Scientist: The target is a replication associated protein from Staphylococcus haemolyticus, possibly just one domain of it, and the binder is an antibody Fv.

Target: MKSVKEISEELEVSKQTVFNNIKRLNIETVKQDNTSFIKNDVDVEKIIQRVIRNKKKYGFESANVSSEKVKTDNKKKRI

Starting Fv: VH: QVQLQQSGAEVKKPGSSVKVSCKASGGTFSNHAMSWVRQAPGQGLEWMGGIDHLLGTANYAQKFQGRVTITADESTSTAYMELSSLRSEDTAVYYCAQHGVTEPGLSYWGKGTLVTVSS VL: SYVLTQPPSASGTPGQRVAISCSGSNSGSKIQFKHWYQQLPGAAPKLLIYSYSNRASGVPDRFSGSNSGTSASLAISRLQSEDEADYYCAASDLLKGTTVFGGGTKVTVL

Predicted structure:
Amino acid sequence: MKSVKEISEELEVSKQTVFNNIKRLNIETVKQDNTSFIKNDVDVEKIIQRVIRNKKKYGFESANVSSEKVKTDNKKKRI
Amino acid sequence: QVQLQQSGAEVKKPGSSVKVSCKASGGTFSNHAMSWVRQAPGQGLEWMGGIDHLLGTANYAQKFQGRVTITADESTSTAYMELSSLRSEDTAVYYCAQHGVTEPGLSYWGKGTLVTVSS
Amino acid sequence: SYVLTQPPSASGTPGQRVAISCSGSNSGSKIQFKHWYQQLPGAAPKLLIYSYSNRASGVPDRFSGSNSGTSASLAISRLQSEDEADYYCAASDLLKGTTVFGGGTKVTVL
């Protein structure tokens, strides 16, 4: 069982990044004293896998830019 | 539903190289990582390395760093493991195994490829 | 180098419970998860338990896994003759993208 805070610190990402991935995975959290926890080890593993893969795929720091891809092919064809 | 078909058994001389292939069917190749695991006769399982097909990155066990190269060809859904500078201690069954998404861990295994290194 | 330690063997009679421990050495990894694999004689390994305690599809409920914080454990209740196999724990480090297998445990049904 891990808290969202622990996961965010270990992965060096914001808590909001962790929450966004929890939401995408439809994973329930347990809240106690303003701290959110994930009870099941499999859910923790899935959250961590998704965060790591998204970080590598998109290279984001604080914002996800994967949906705002810049079209570079037009520049190549001009020359 | 995923099936992993490996290349056939090989007999090699010391100092040579071997390249084992692993073709995946019945699943989504690009969304999964592939590992290579070997087992010498009468011995346990030994993880050699793996590749994430989507990211194109490979990771290796320290023991094999410098001798093993793991690659993938997404267009053919095939992963490869090449082991160089073969020695008699490299005689083993070489397995490919695909990581699961819904069941984390090595969810699908090939049948293994026997590589025999003898003089 | 990270090492997983399992007992080399375990045994029981039909109907008994057998448990296998899996203890990690000290490593720098902070993000890892343990899994269990069964290898029947002459066969490729198959996934038995993932993420400490989840049974893979088709695995009977007499197989169970647990995490005690210092080690993982696999238990086989109502031991049957077909459970005679080698059992491997593995630890996957999600940050490094690496996996380590334990040395394996041969289970004998007496």

Where is the site?

Colleague: It is mostly helical, covering the target's N-terminal region and the stretch from D41 to Y58, which runs from acidic through hydrophobic to basic. Numbering is sequential along each chain, with no antibody scheme applied. Every structure and binding effect here is computed rather than measured.

Scientist: What happens with heavy P104H in CDR-H3 and light Y52M in CDR-L2?

Colleague: Predicted affinity is lower, so the starting design remains the incumbent, our best so far. Heavy P104 rests against target V42, E45 and K46, and light Y52 against target D41. The mutant cannot be placed reliably, so its contacts are unknown.

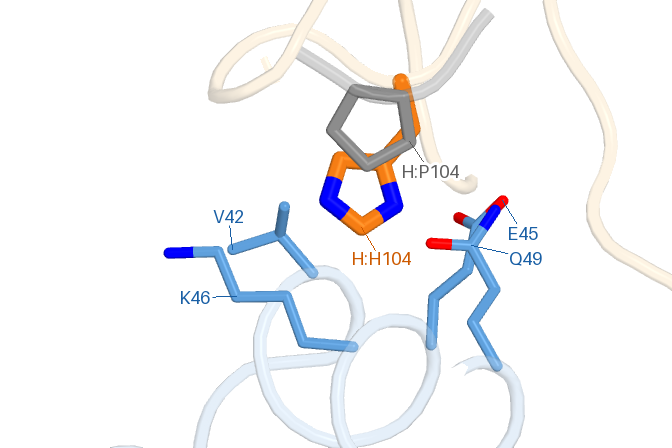
Heavy P104H near target V42, E45, K46 and Q49, with the old side chain gray, the new one orange and target residues blue. The close-ups each come from a single predicted structure, whose polar contacts are dashed; the text goes by what most predictions agree on, which may be fewer bonds.

Scientist: And heavy P104W with light F33R in CDR-L1?

Colleague: The calculation disfavors the pair. Light F33 covers target V44, E45 and I48. Arginine may suit that partly hydrophobic patch poorly, or tryptophan may crowd the proline's spot, but there is no dependable structure to consult.

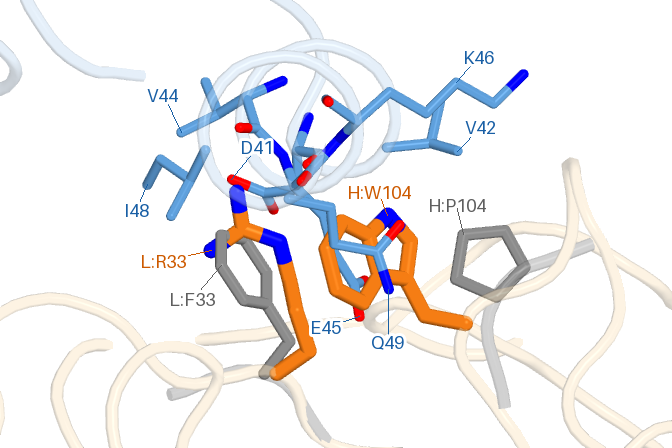
Light F33R and heavy P104W overlaid on the earlier pose, near target V42, V44, E45 and I48.

Scientist: How about heavy L55F in CDR-H2, heavy P104T, light Y50E in the framework and light N54D in CDR-L2?

Colleague: They give a predicted loss. Heavy F55 and light D54 keep their predecessors' contacts, heavy T104 trades packing for hydrogen bonds to target E45, and heavy T102 reaches target K46. However, light E50 gives up the tyrosine's contact with target V42 and sits near target E45, which loses its hydrogen bond to light H35. Repulsion between the acids plausibly contributes.

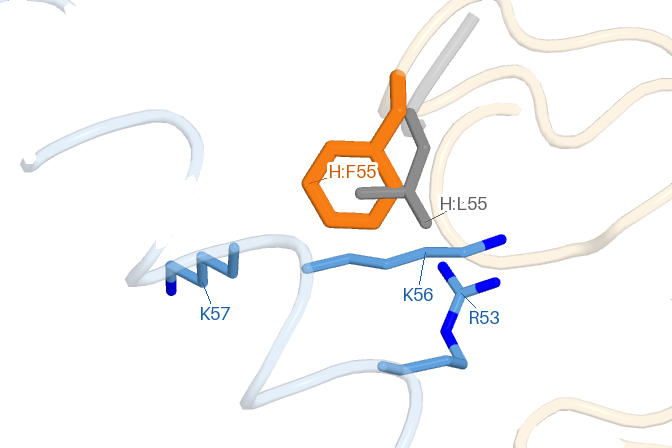
Heavy L55F beside target R53, K56 and K57.

Scientist: What about heavy L54P in CDR-H2 with heavy P104K?

Colleague: That is predicted to destabilize the complex. Heavy L54 lies along target R53 and K57. Adding a proline to one loop and removing one from another could reshape both, though the mutant's geometry is unresolved.

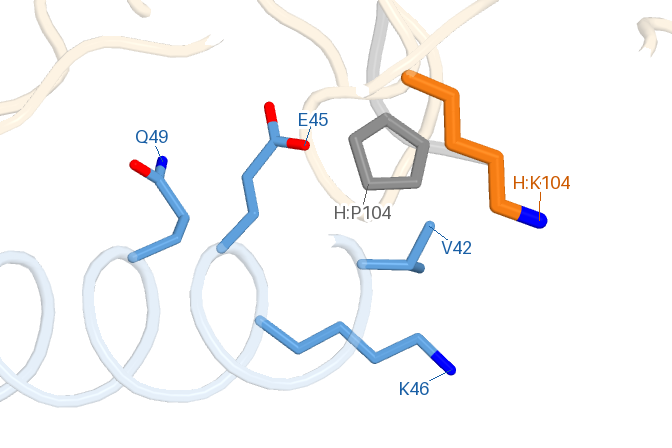
Heavy P104K beside target V42, E45, K46 and Q49.

Scientist: Suppose we combine heavy N31Y in CDR-H1, light F33W, and light L94M and L95F in CDR-L3?

Colleague: Predicted affinity is far lower. In the incumbent, heavy N31 has a backbone hydrogen bond with target R53, light L94 meets target I48 and Q49, and light L95 only grazes the surface. The added aromatic bulk may not fit, but no trustworthy arrangement emerges to confirm it.

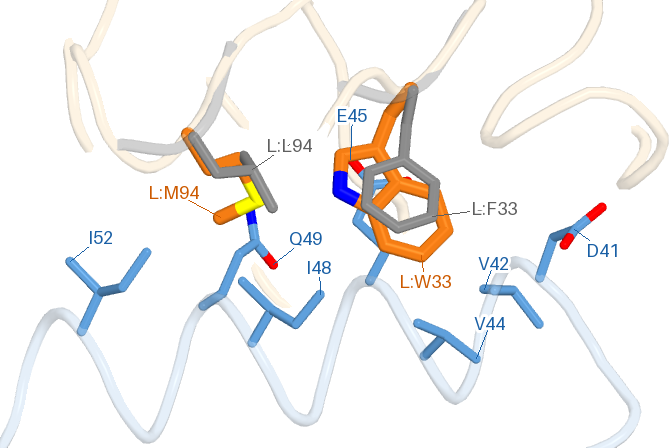
Light F33W and L94M overlaid on the earlier pose, near target V44, E45, I48 and Q49.

Scientist: And heavy H32K in CDR-H1 and heavy L55Q, with light N54I and L95F?

Colleague: The set is strongly disfavored by the calculation. Heavy H32 skims target R53, heavy L55 leans on target K56 and K57, and light N54 touches target V42. Lysine near arginine could be repulsive, but the mutant's placement is too uncertain to assign blame.

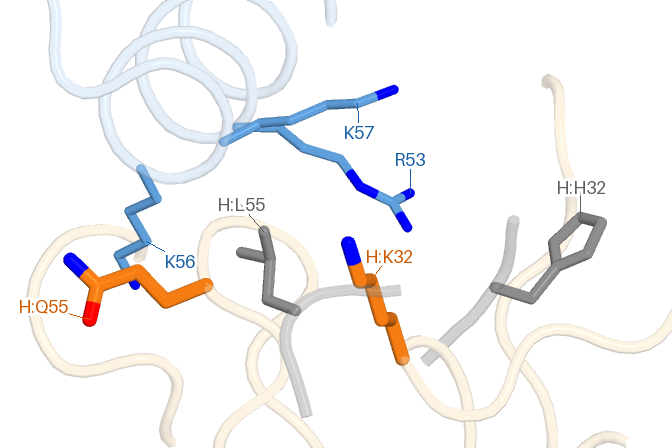
Heavy L55Q and H32K overlaid on the earlier pose, near target R53, K56 and K57.

Scientist: What do light K30R in CDR-L1 and light L94V do?

Colleague: They are predicted to be harmful. Light K30 only brushes target K2 and E10, while shortening light L94 might cost packing on target I48 and Q49. Without a reliable model of the mutant, that remains a guess.

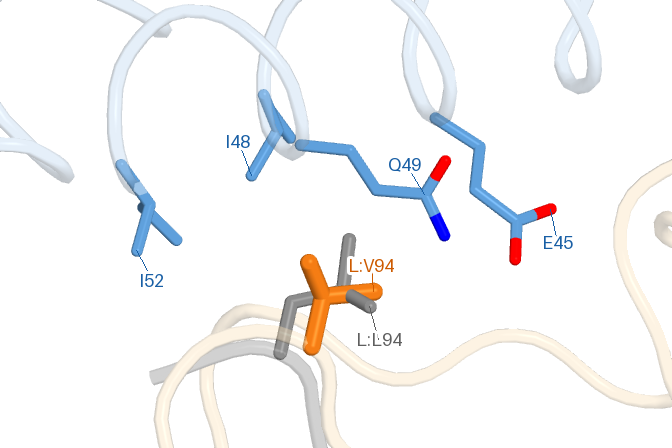
Light L94V beside target E45, I48, Q49 and I52.

Scientist: What about heavy L54W alone?

Colleague: It brings a large predicted gain and becomes the incumbent. Tryptophan keeps the leucine's contacts with target R53 and K57, reaches target Y58 and adds a backbone hydrogen bond with K57. A broad ring probably suits these long cationic side chains and their aromatic neighbor. The Fv also shifts: light L95 gains a backbone hydrogen bond with target K56, while heavy S30 and N31 lose theirs with target R53.

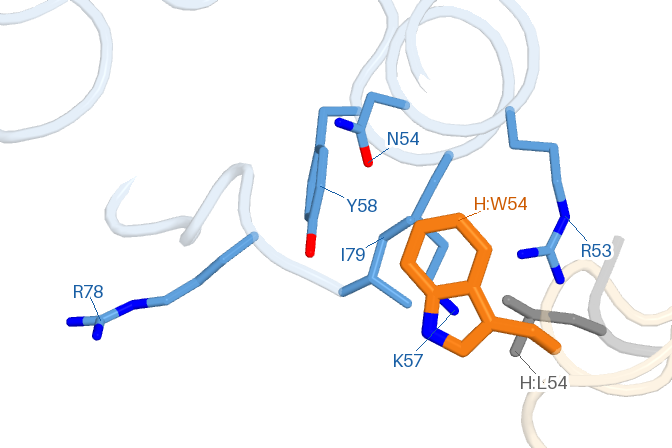
Heavy L54W beside target R53, N54, K57 and Y58.

Scientist: And heavy W54D at that same position?

Colleague: Predicted affinity is lower, so tryptophan stays. Aspartate forms salt bridges with target R53 and K57 but loses the packing on K57 and Y58. The pose moves, and the backbone hydrogen bonds with target K56 and K57 disappear. Covering this patch seems to matter more than matching its charge.

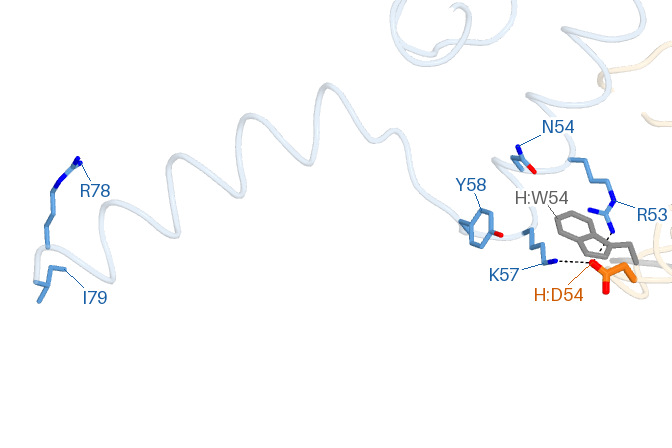
Heavy W54D beside target R53, N54, K57 and Y58.

Scientist: How do heavy H32D, L55A and P104Y fare with light N54L?

Colleague: They produce a large predicted loss. Alanine would offer target K56 and K57 less surface than leucine, and tyrosine might crowd the proline's place by target V42, E45 and K46. The new contacts cannot be established.

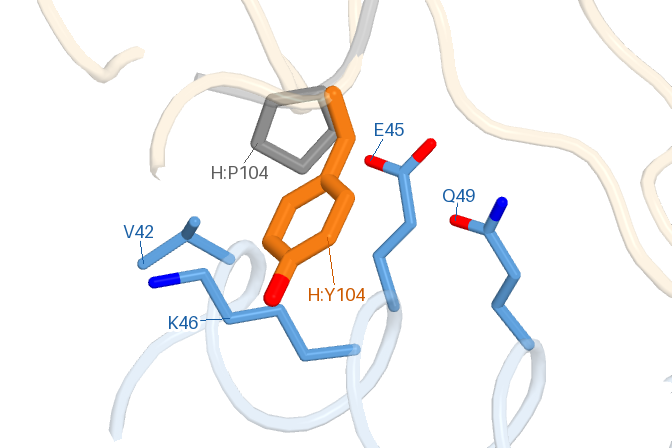
Heavy P104Y overlaid on the earlier pose, near target V42, E45, K46 and Q49.

Scientist: Take light K30I and Q32L in CDR-L1, light S51V in CDR-L2 and light L95V. What follows?

Colleague: They are predicted to stabilize the complex, and all four join the incumbent. Light K30 has no persistent contact, whereas isoleucine there nestles against target K2, E6, I7 and E10. Light V51 replaces serine's hydrogen bond to target E45 with packing across D41, V42 and E45. Light V95 keeps the leucine's contacts, and light position 32 still has no regular partner. As the pose shifts, heavy T102 and P104 let go of target K46, and light I31 of target L11. The new nonpolar packing may outweigh those losses, though no single substitution can be credited.

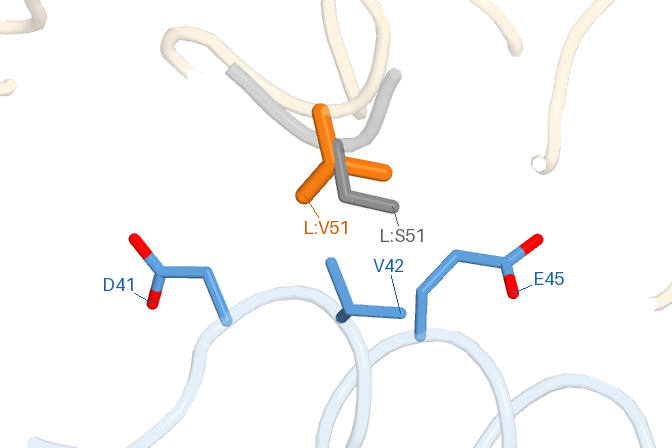
Light S51V beside target D41, V42 and E45.

Scientist: What does light I30R do?

Colleague: It is disfavored by the calculation. Arginine keeps target E10 but loses K2, E6 and I7, although light I31 regains target L11. No salt bridge appears despite the nearby glutamates, so isoleucine's compact shape probably fits better.

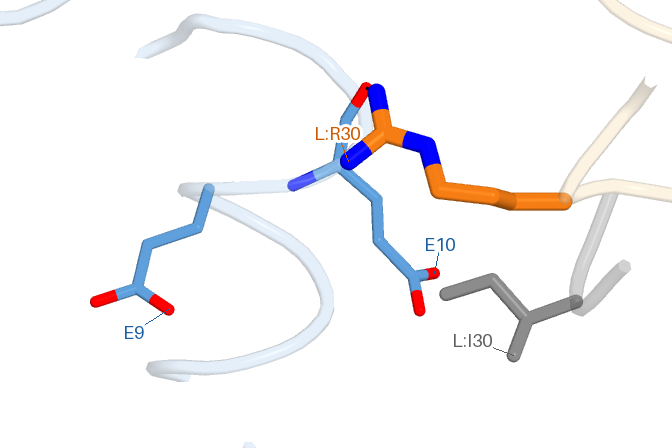
Light I30R near target E9 and E10, with the old binder overlaid on the new pose.

Scientist: And heavy D52Y in CDR-H2, with light S29T in CDR-L1 and light Y50W and N54F?

Colleague: That combination is predicted to be very harmful. It removes the acid that forms a salt bridge with target R53 and enlarges both light Y50 and light N54 against target V42. Light S29 has no lasting contact to lose. Charge or crowding could be responsible, but the mutant's binding mode is unclear.

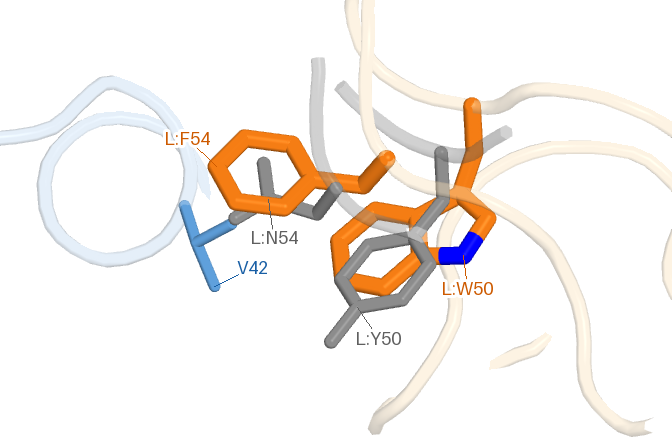
Light Y50W and N54F beside target V42.

Scientist: What about heavy H32N alone?

Colleague: It is predicted to be harmless, with affinity about unchanged, and the incumbent stays. Neither histidine nor asparagine engages the target consistently.

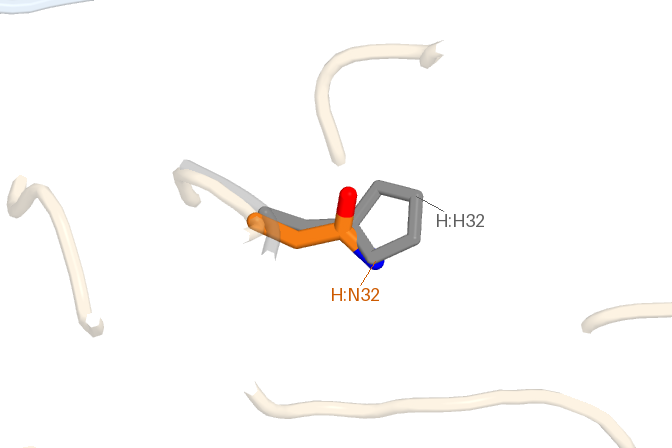
Heavy H32N with the old binder overlaid on the new pose and no target residue close enough to draw.

Scientist: And heavy H32N together with light I31V in CDR-L1?

Colleague: Predicted affinity is higher, and both are carried forward. Light V31 keeps the isoleucine's contact with target I48 and adds target E10, while heavy N32 merely grazes target R53. Since heavy H32N alone makes little difference, the smaller valine is the likelier cause, though the two might cooperate.

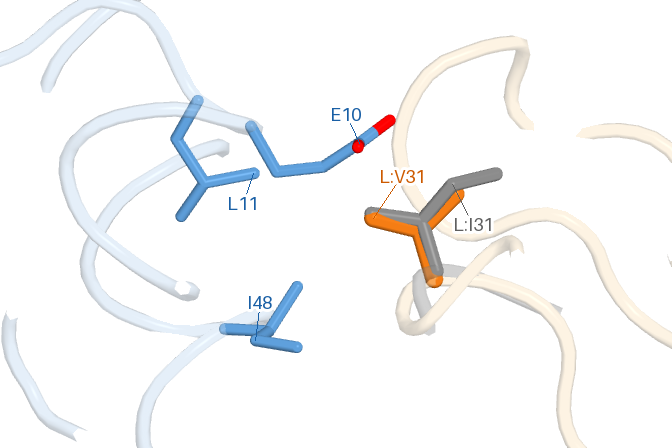
Light I31V beside target E10, L11 and I48.

Scientist: How does heavy L55F do by itself?

Colleague: It is a predicted loss, so leucine stays. Phenylalanine adds target R53 to the existing contacts with K56 and K57. However, heavy W54 loses target Y58, and light V95 loses both target I52 and its backbone hydrogen bond with target K56. The ring seems to gain its contact at its neighbors' expense.

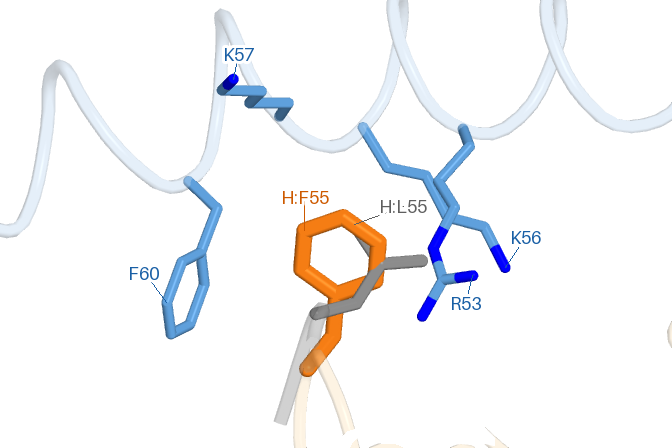
Heavy L55F beside target R53, K56, K57 and F60.

Scientist: And light F33Y with light L94I?

Colleague: The pair is predicted to destabilize the complex severely. Light I94 keeps target E45, I48 and Q49 and adds I52, but light Y33 retains only target E45, losing V44 and I48. A hydroxyl may be unwelcome on that hydrophobic patch, although the two substitutions are not separated.

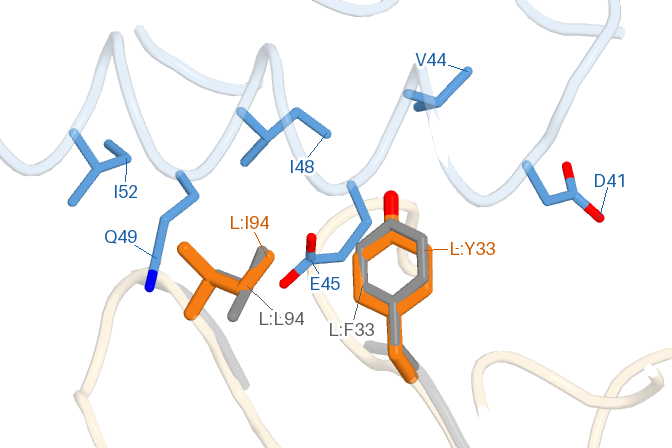
Light L94I and F33Y beside target V44, E45, I48, Q49 and I52.

Scientist: Which design is best overall?

Colleague: The one carrying heavy H32N and L54W with light K30I, I31V, Q32L, S51V and L95V. Its predicted affinity is far higher than the starting design's, and its interface is modelled with confidence.

Final Fv: VH: QVQLQQSGAEVKKPGSSVKVSCKASGGTFSNNAMSWVRQAPGQGLEWMGGIDHWLGTANYAQKFQGRVTITADESTSTAYMELSSLRSEDTAVYYCAQHGVTEPGLSYWGKGTLVTVSS VL: SYVLTQPPSASGTPGQRVAISCSGSNSGSIVLFKHWYQQLPGAAPKLLIYVYSNRASGVPDRFSGSNSGTSASLAISRLQSEDEADYYCAASDLVKGTTVFGGGTKVTVL

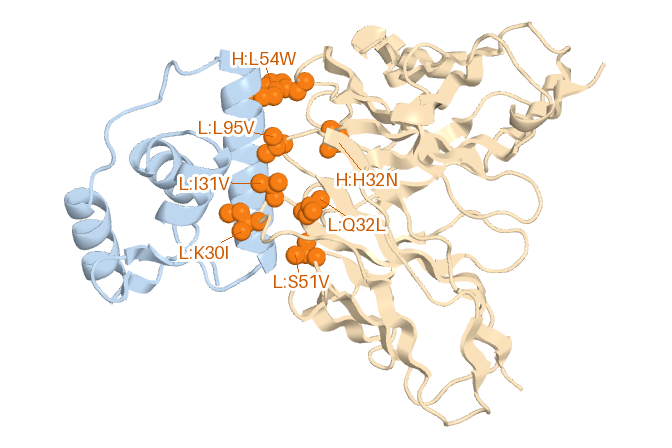
The whole final complex, with the target pale blue, the binder pale orange and side chains that differ from the start as orange spheres.

Scientist: So what does this target want from a binder?

Colleague: The predictions favor well-fitted nonpolar packing, even beside charged residues. The clearest case is tryptophan at heavy 54, spanning target R53, K57 and Y58. Around it, they favor leucine at heavy 55, and the best design has heavy D52's salt bridge and heavy N31's backbone hydrogen bond with target R53.

On the light chain, they favor isoleucine at 30 against the target's N-terminal region and valine at 31 by target E10 and I48. Valines at light 51 and 95 are supported only as part of a group. Light F33, light L94 and heavy P104 cover the area around target E45, with light Y50 and Y52 on target V42 and D41. These look worth keeping, though none is varied alone.

The predictions argue against trading packing for charge at heavy 54 or light 30, and against phenylalanine at heavy 55. More tentatively, they discourage an acid near target E45, a more polar side chain at light 33 and several bulky substitutions at once.